# Designing a minibinder for a Brevibacillus RNA polymerase alpha subunit C-terminal domain-containing protein

The target is an RNA polymerase alpha subunit C-terminal domain-containing protein from Brevibacillus.

Target sequence: MKKALVYIMGVNEASEAWELSNDTIRELCKSGKIVAAPIDDTWAILREQSEATLQLIEDIRKKESLYHVAADSPDEPIINLLKDIVLPLDQPIETIFEYDTGRLSTRAINALRRVGIRTVRHLVESTFNRLWPIRNLGNRALMHTFHALKQAATIPSP

Starting binder sequence: SNRRELVLEFNSEGRTEDKERAVEDFIRRIADFYRSKGKKVTVELEYNDKGFIEEATITVEDQ

This is the structural model for those sequences.
Amino acid sequence: MKKALVYIMGVNEASEAWELSNDTIRELCKSGKIVAAPIDDTWAILREQSEATLQLIEDIRKKESLYHVAADSPDEPIINLLKDIVLPLDQPIETIFEYDTGRLSTRAINALRRVGIRTVRHLVESTFNRLWPIRNLGNRALMHTFHALKQAATIPSP
Amino acid sequence: SNRRELVLEFNSEGRTEDKERAVEDFIRRIADFYRSKGKKVTVELEYNDKGFIEEATITVEDQ
Repeated sequence: MKKALVYIMGVNEASEAWELSNDTIRELCKSGKIVAAPIDDTWAILREQSEATLQLIEDIRKKESLYHVAADSPDEPIINLLKDIVLPLDQPIETIFEYDTGRLSTRAINALRRVGIRTVRHLVESTFNRLWPIRNLGNRALMHTFHALKQAATIPSP
Repeated sequence: SNRRELVLEFNSEGRTEDKERAVEDFIRRIADFYRSKGKKVTVELEYNDKGFIEEATITVEDQ
């Protein structure tokens, strides 16, 4: 599908845009809860969705989001909230943003490094209560950080 | 007063009847979505030599 990129996205783009895992996006596609179809052995997803559908996505995000899980246990080290952990703990925090280099990633990296959070280990040993008040991070960059971390935790490394 | 054209170009190489139904269903679902929002929707289709959809132009207008 070549000329429709302004209106149509794939699973990876939808995962990034709606901050849901690829598996959750695929389940929404299969169930018919979003406007999407299987085209050329992939999912073609309409970028615009109804307000009811966007509310559903938000509700799922809140239940499945590492951000919201961490907010509900705000003094618990983030590493204790992760399952099936394969993380490059001694690598720089930039590593979790390697495949998402936009403005939110840059803001997160800069703010976290300023307060001494420089490795993935430093980040996952932190708590929600340490992270949310970091100056110049902000809620959107913090949510983005938790999404990136969860994505990194679930991807098998070679 | 606002008018948009969604031009969808589909790879028609190796198209089967099942894949054609998926293309048709996608176009229908997009049109139904915008109609449910109160828009006037028209669909124009272009076909390849074998009669499979190669392009859809979905025009969406405010009513």

All structures and binding outcomes here are computed predictions, not laboratory measurements.

## Mutant 1: E9Q

With E9Q, affinity for the target will probably stay put. On the binder's first strand, E9 only grazes target M1 and K2, while glutamine rests against target K3. The replacement removes a charge but keeps a polar side chain of similar length, which appears to serve equally well. The starting binder remains the baseline, the best design so far, on which the next mutant is built.

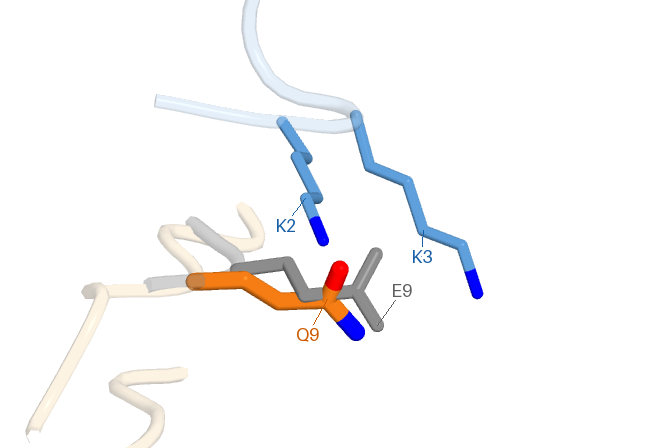
E9Q beside target K2 and K3, with the old side chain in gray, the new one in orange and target residues in blue. In every panel, a dashed line is a polar contact in that particular model; the text counts only contacts that most of the models share.

## Mutant 2: I30W

The forecast for I30W is a large loss in affinity. I30, on the binder's helix, lightly brushes target I8, V35 and L46, whereas the mutant cannot be placed reliably on the target. Light contact need not mean spare room: the bulky tryptophan probably cannot fit among these hydrophobic residues. I30 stays.

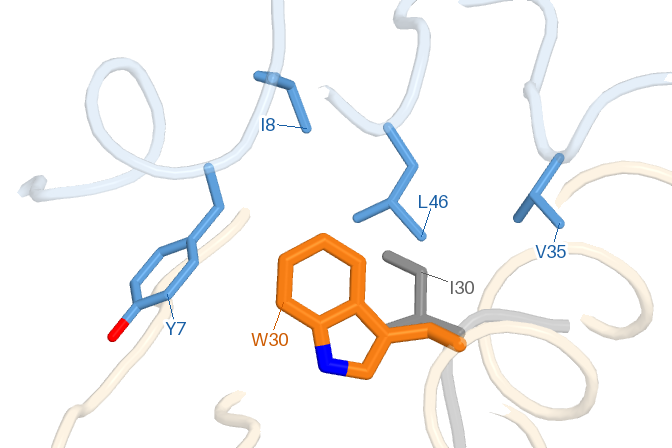
I30W with target Y7, I8, V35 and L46.

## Mutant 3: R4H

After R4H, the complex is predicted to be about as stable as before. R4, on the binder's first strand, forms a salt bridge with target E48. The shorter histidine gives that up and lies against target Y7, so ring packing may make up for the lost charge pair. The baseline is unchanged.

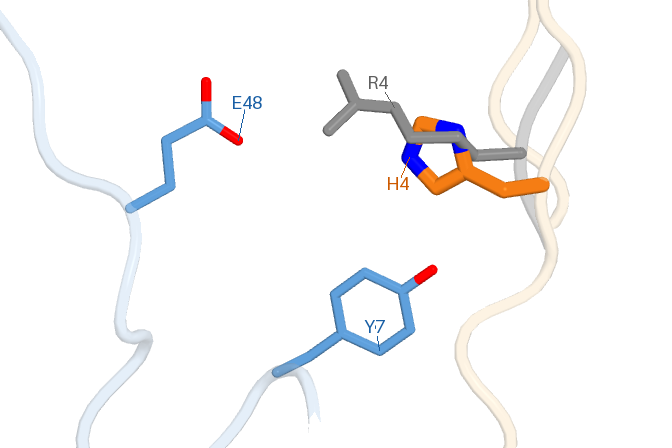
R4H with target Y7 and E48.

## Mutant 4: F33V

Carrying F33V, the binder is predicted to bind better than the baseline. From the binder's helix, phenylalanine touches target V35, L46, E48, Q49 and S50; valine reaches only L46 and Q49.

The surrounding contacts shift too. Binder I30 now packs against target L46, and binder K37 forms a hydrogen bond to the backbone of target Q49. In exchange, binder F26 loses target I8 and A44, and binder R29 loses its hydrogen bond to the backbone of target A36. A plausible reading is that a smaller hydrophobic side chain lets this part of the helix settle more comfortably, even though it touches less. This mutant becomes the baseline.

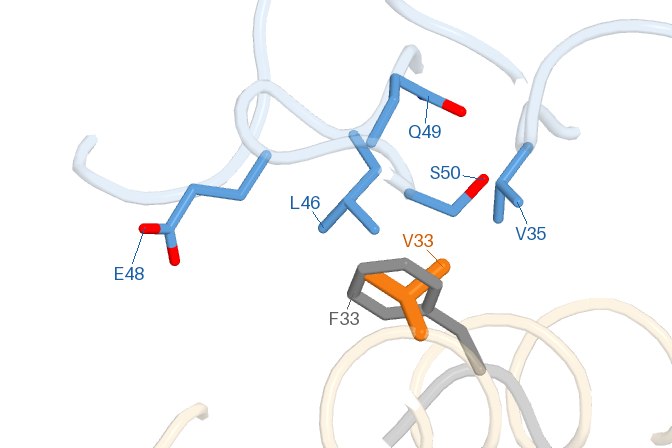
F33V with target V35, L46, E48, Q49 and S50.

## Mutant 5: F10W+F26S+K37M

With F10W+F26S+K37M, affinity will probably fall sharply. In the baseline, strand residue F10 meets target M1, helix residue F26 covers target V35, A36 and A37, and K37, further along the helix, bonds to the backbone of target Q49. No dependable complex emerges for the mutant. Serine removes a broad hydrophobic surface, methionine cannot donate lysine's hydrogen bond, and tryptophan adds bulk; any of these could contribute. None is kept.

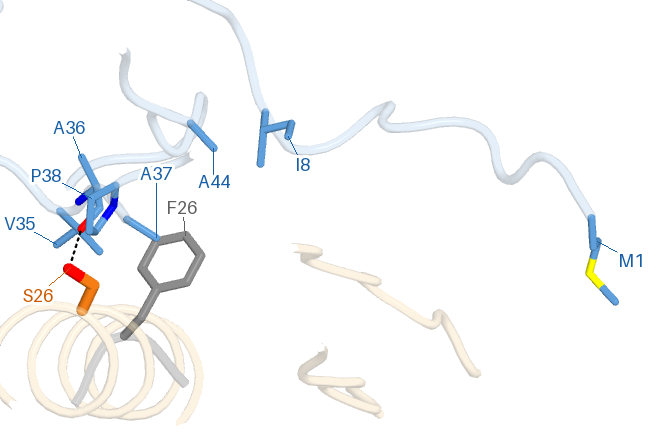
F26S with nearby target residues, including I8, V35, A36, A37 and A44.

## Mutant 6: E5F+F26M+R29I

For E5F+F26M+R29I, the likely result is a large loss in affinity. Binder E5, on the first strand, only skims target Y7. On the helix, F26 lies over target V35 to A37, while R29 packs against target V35 and hydrogen-bonds to the target backbone at G32 and I34. The mutant has no convincing bound arrangement. Isoleucine cannot supply arginine's hydrogen bonds and methionine lacks the flat ring, which makes both suspects, but their effects are not separated. The baseline stands.

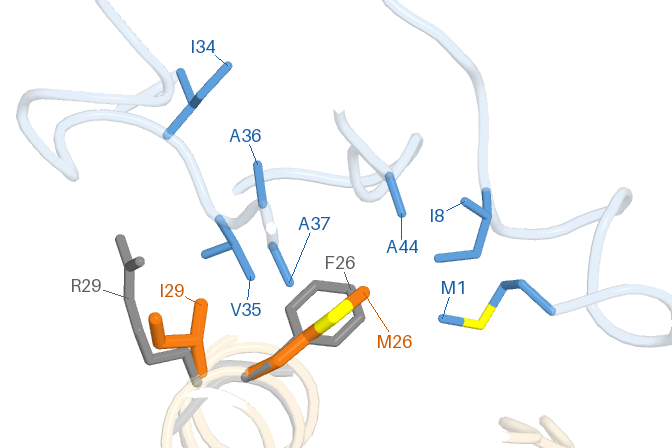
F26M+R29I laid onto the baseline's pose, near target residues including I34, V35, A36 and A37.

## Mutant 7: E5D+V7L+E9P

After E5D+V7L+E9P, the complex is predicted to weaken. All three sit on the binder's first strand. Position 5 grazes target Y7 before and after, and position 7 goes from brushing target K3 and A4 to brushing A4 alone.

In the current baseline, E9 packs and forms a salt bridge with target K3, and its backbone hydrogen-bonds to that of target M1. Proline, with neither a charge nor a backbone NH, merely skims target A4. This may account for the decline, though the replacement is not tested alone. Binder F26 regains target A44, but the mutant is set aside.

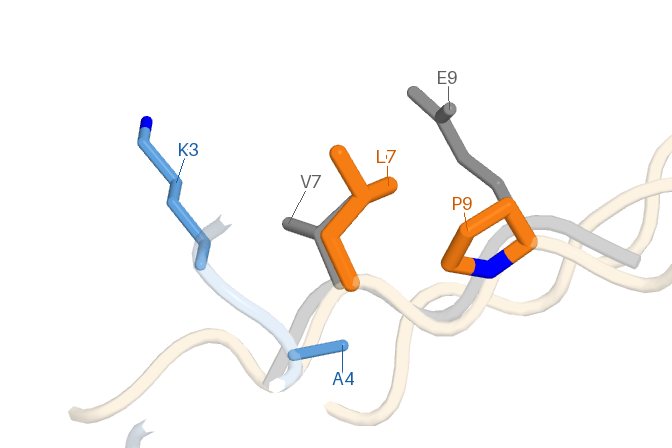
V7L+E9P with target K3 and A4.

## Mutant 8: V33Y

Carrying V33Y, the binder is expected to bind far worse than the baseline. Valine on the helix fits against target L46 and Q49; with tyrosine, the binder finds no reliable position. Size is probably only part of the reason, since the starting design accommodates phenylalanine here. Tyrosine's extra hydroxyl may overcrowd a tight site or be buried without a partner. V33 stays.

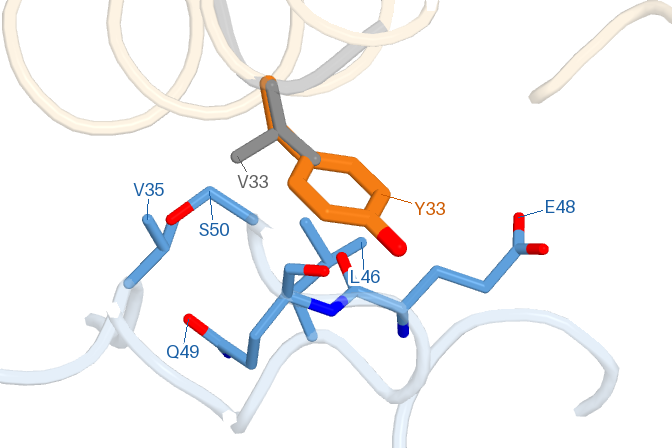
V33Y laid onto the baseline's pose, with target V35, L46, E48, Q49 and S50.

## Mutant 9: L6I+A22P+V23I

With L6I+A22P+V23I, affinity will probably increase. On the binder's first strand, isoleucine at position 6 packs against target Y7, as leucine does. On the helix, A22 has no lasting contact, but proline meets target P38. Position 23 makes no steady contact with either side chain. Elsewhere, binder F10 gains target I39, and binder F26 recovers target I8 and A44.

The proline ring adds a small nonpolar contact, and the isoleucines may adjust how strand and helix sit together, but no single replacement can take the credit. All three join F33V in the new baseline.

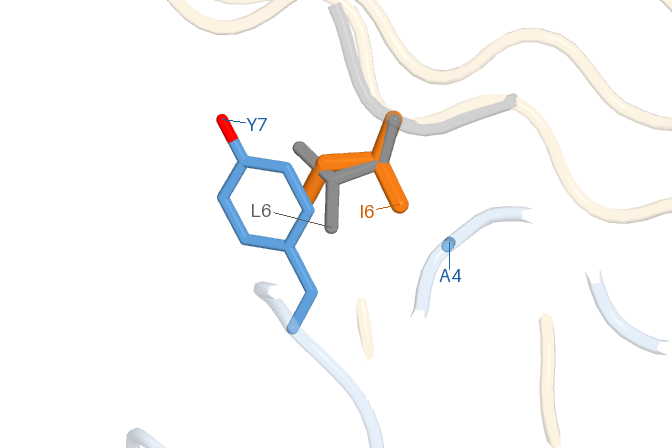
L6I with target A4 and Y7.

## Mutant 10: R4E+E24R+S36G

The forecast for R4E+E24R+S36G is no real difference in affinity. Binder R4 now packs against target Y7 as well as pairing with target E48. Glutamate exchanges both contacts for a hydrogen bond to that tyrosine, suggesting again that the salt bridge is dispensable. On the binder's helix, position 24 stays out of steady contact, and glycine at 36 loses a faint touch on target S50. The baseline is retained.

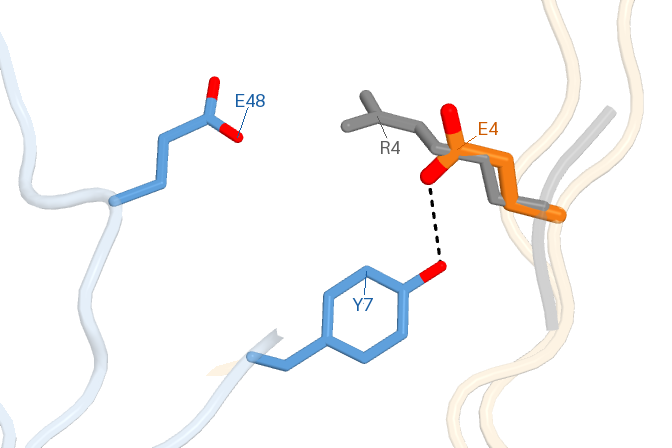
R4E with target Y7 and E48.

## Mutant 11: R4E+S12I+L45K

After R4E+S12I+L45K, the modelled complex holds about as well as before. Binder E4 again hydrogen-bonds to target Y7 in place of arginine's packing and salt bridge. Binder positions 12, in a loop, and 45, on the second strand, have no lasting target contact before or after, which may be why their changes in polarity matter little. None is carried forward.

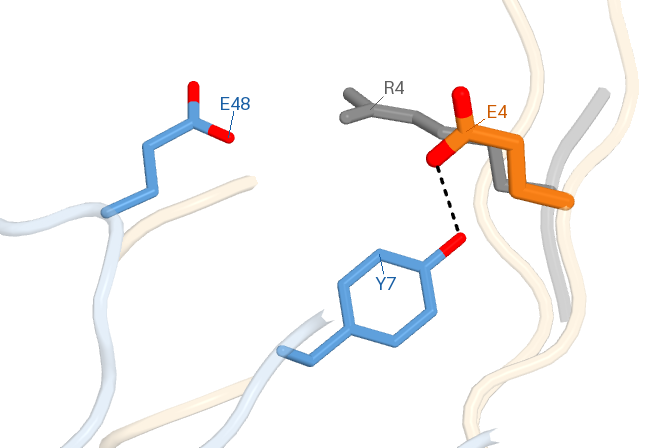
R4E beside target Y7 and E48.

## Mutant 12: D18E+N48S+E54K

Carrying D18E+N48S+E54K, the binder is predicted to bind like the baseline. These positions lie on its helix, in a loop and on its third strand, respectively. Neither the old nor the new side chains engage the target steadily, so even the charge reversal appears to go unnoticed. The baseline is unchanged.

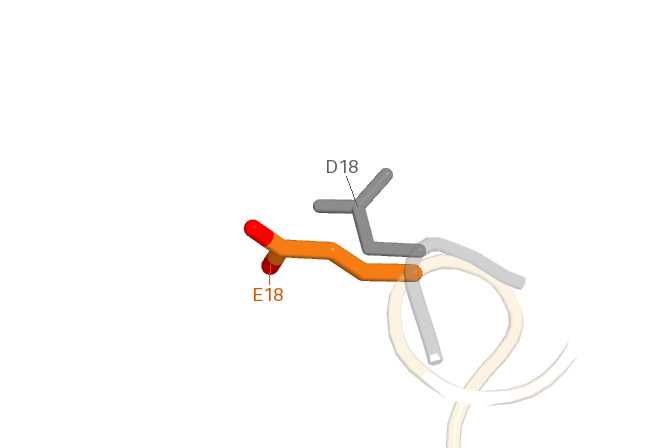
D18E, with no target residue near enough to be drawn.

## Mutant 13: L8W+P22L+S36H

With L8W+P22L+S36H, affinity will probably drop steeply. In the baseline, strand residue L8 rests on target I8, while helix residues P22 and S36 meet target P38 and graze target S50, respectively. The mutant yields no trustworthy complex. Tryptophan may be too large for leucine's place, although losing the proline or adding histidine could also matter. All three are discarded.

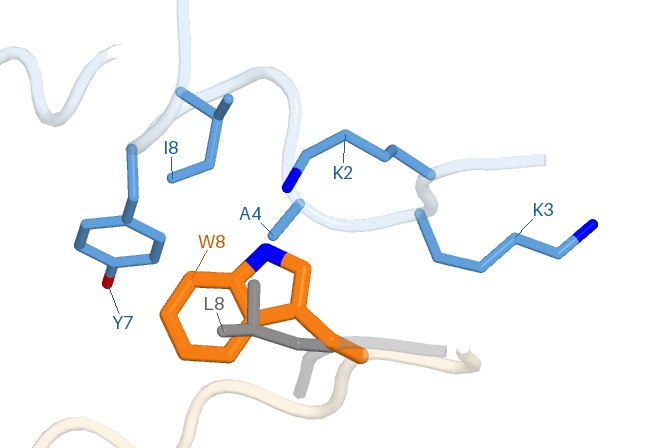
L8W laid onto the baseline's pose, with target K2, K3, A4, Y7 and I8.

## Mutant 14: F26P

For F26P, the likely result is a large loss in affinity. Binder F26 spans target I8, V35, A36, A37 and A44, and with proline there the binder cannot be positioned with any certainty. Proline is too small to cover this hydrophobic patch and may also distort the helix. It is tolerated at position 22, perhaps because that lies nearer the start of the helix. F26 stays.

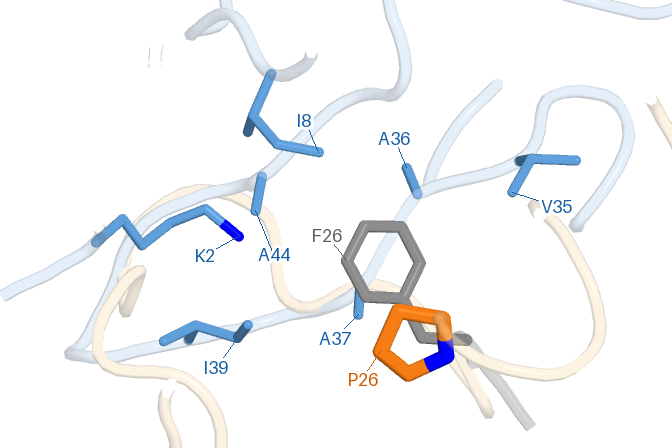
F26P laid onto the baseline's pose, near target residues including I8, V35, A36, A37 and A44.

## Mutant 15: I30Y

After I30Y, the complex is predicted to weaken greatly. I30 on the binder's helix packs against target L46, whereas the tyrosine mutant has no credible bound arrangement. Together with I30W, this suggests a space that admits a compact aliphatic side chain but not a large aromatic one. I30 is retained.

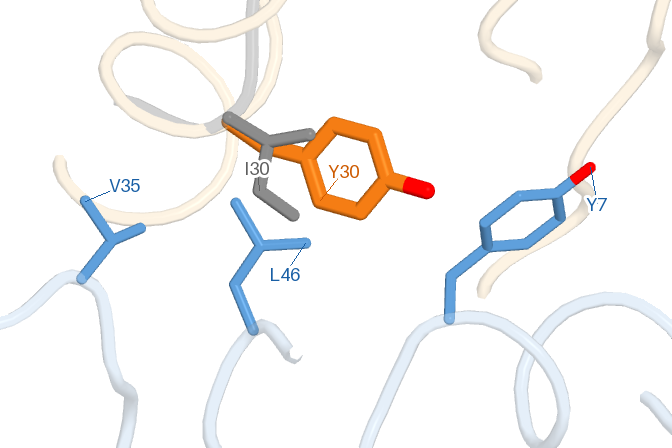
I30Y with target Y7, V35 and L46.

## Mutant 16: S36G

Carrying S36G, the binder is expected to bind much as the baseline does. This helix serine only brushes target S50, and glycine makes no steady contact. As in mutant 10, that marginal touch seems to contribute little. The replacement is not adopted.

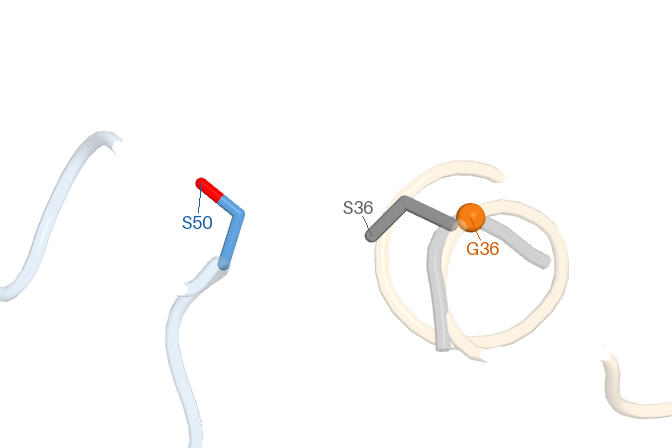
S36G with target S50.

## Mutant 17: V7L+E9F+S36Y

With V7L+E9F+S36Y, affinity will probably decrease by a wide margin. On the binder's first strand, leucine at 7 keeps a light touch on target A4 but not K3, and phenylalanine at 9 loses glutamate's packing against target K3. On the helix, tyrosine at 36 loses the faint contact with target S50. Neither new ring finds a steady partner on the target, yet these modest losses do not fully explain so large a decline. V7L also appears in mutant 7, so it remains a suspect in both. The baseline stands.

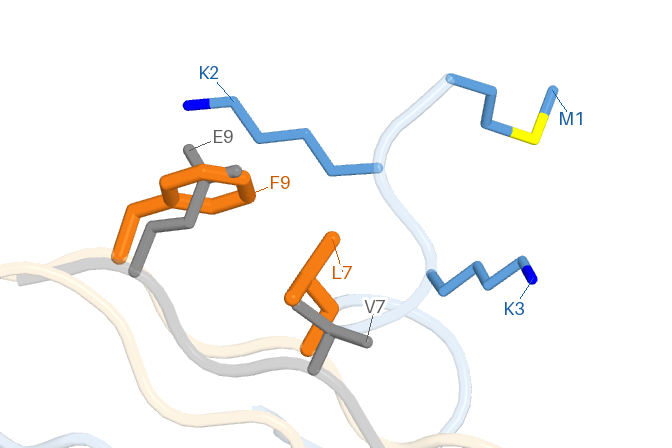
V7L+E9F with target M1, K2 and K3.

## The final design

The best design is mutant 9, which carries L6I+A22P+V23I+F33V relative to the start. It is predicted to bind far better than the starting binder, and its interface is modelled with confidence.

Final sequence: SNRREIVLEFNSEGRTEDKERPIEDFIRRIADVYRSKGKKVTVELEYNDKGFIEEATITVEDQ

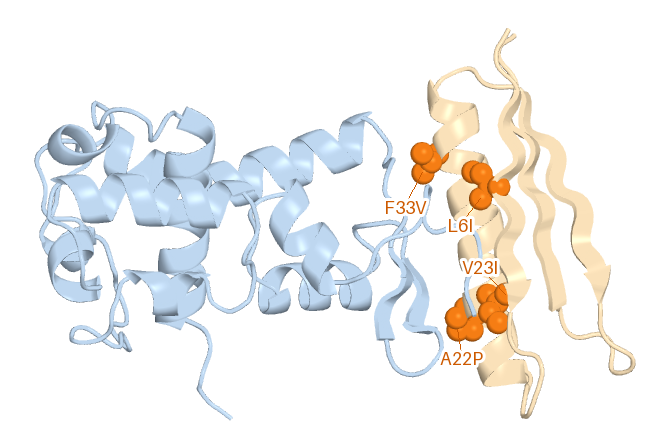
The whole final complex, with the target in pale blue, the binder in pale orange and side chains that differ from the start as orange spheres.

## What this target wants from a binder

The predictions favor a helix whose hydrophobic side chains are closely matched in size to the target surface. Binder F26 supplies a broad ring over target I8, V35 to A37 and A44, while compact I30 and V33 suit the area around target L46. Valine at 33 is the only replacement shown to improve predicted binding on its own.

Polar helix residues flank this core, although none is tested singly. Binder R29 hydrogen-bonds to the target backbone at G32 and I34, binder Y34 bonds to target E48, and binder K37 pairs with target E48 and bonds to the backbone of target Q49.

The favored design adds nonpolar contacts from binder I6, L8, F10 and P22 to target Y7, I8, I39 and P38, respectively. Glutamate or glutamine serves at binder position 9, beside target K3. Binder position 4 accepts arginine, histidine or glutamate, position 36 accepts glycine, and the mutant changed only away from the interface brings no predicted gain.

The predictions argue against tryptophan or tyrosine at binder position 30, tyrosine at 33 and proline at 26. With less certainty, because the evidence comes from combined replacements, they also discourage other departures from F26, removing the hydrogen bond donors at 29 and 37, tryptophan at 8 or 10, leucine at 7, and proline or phenylalanine at 9.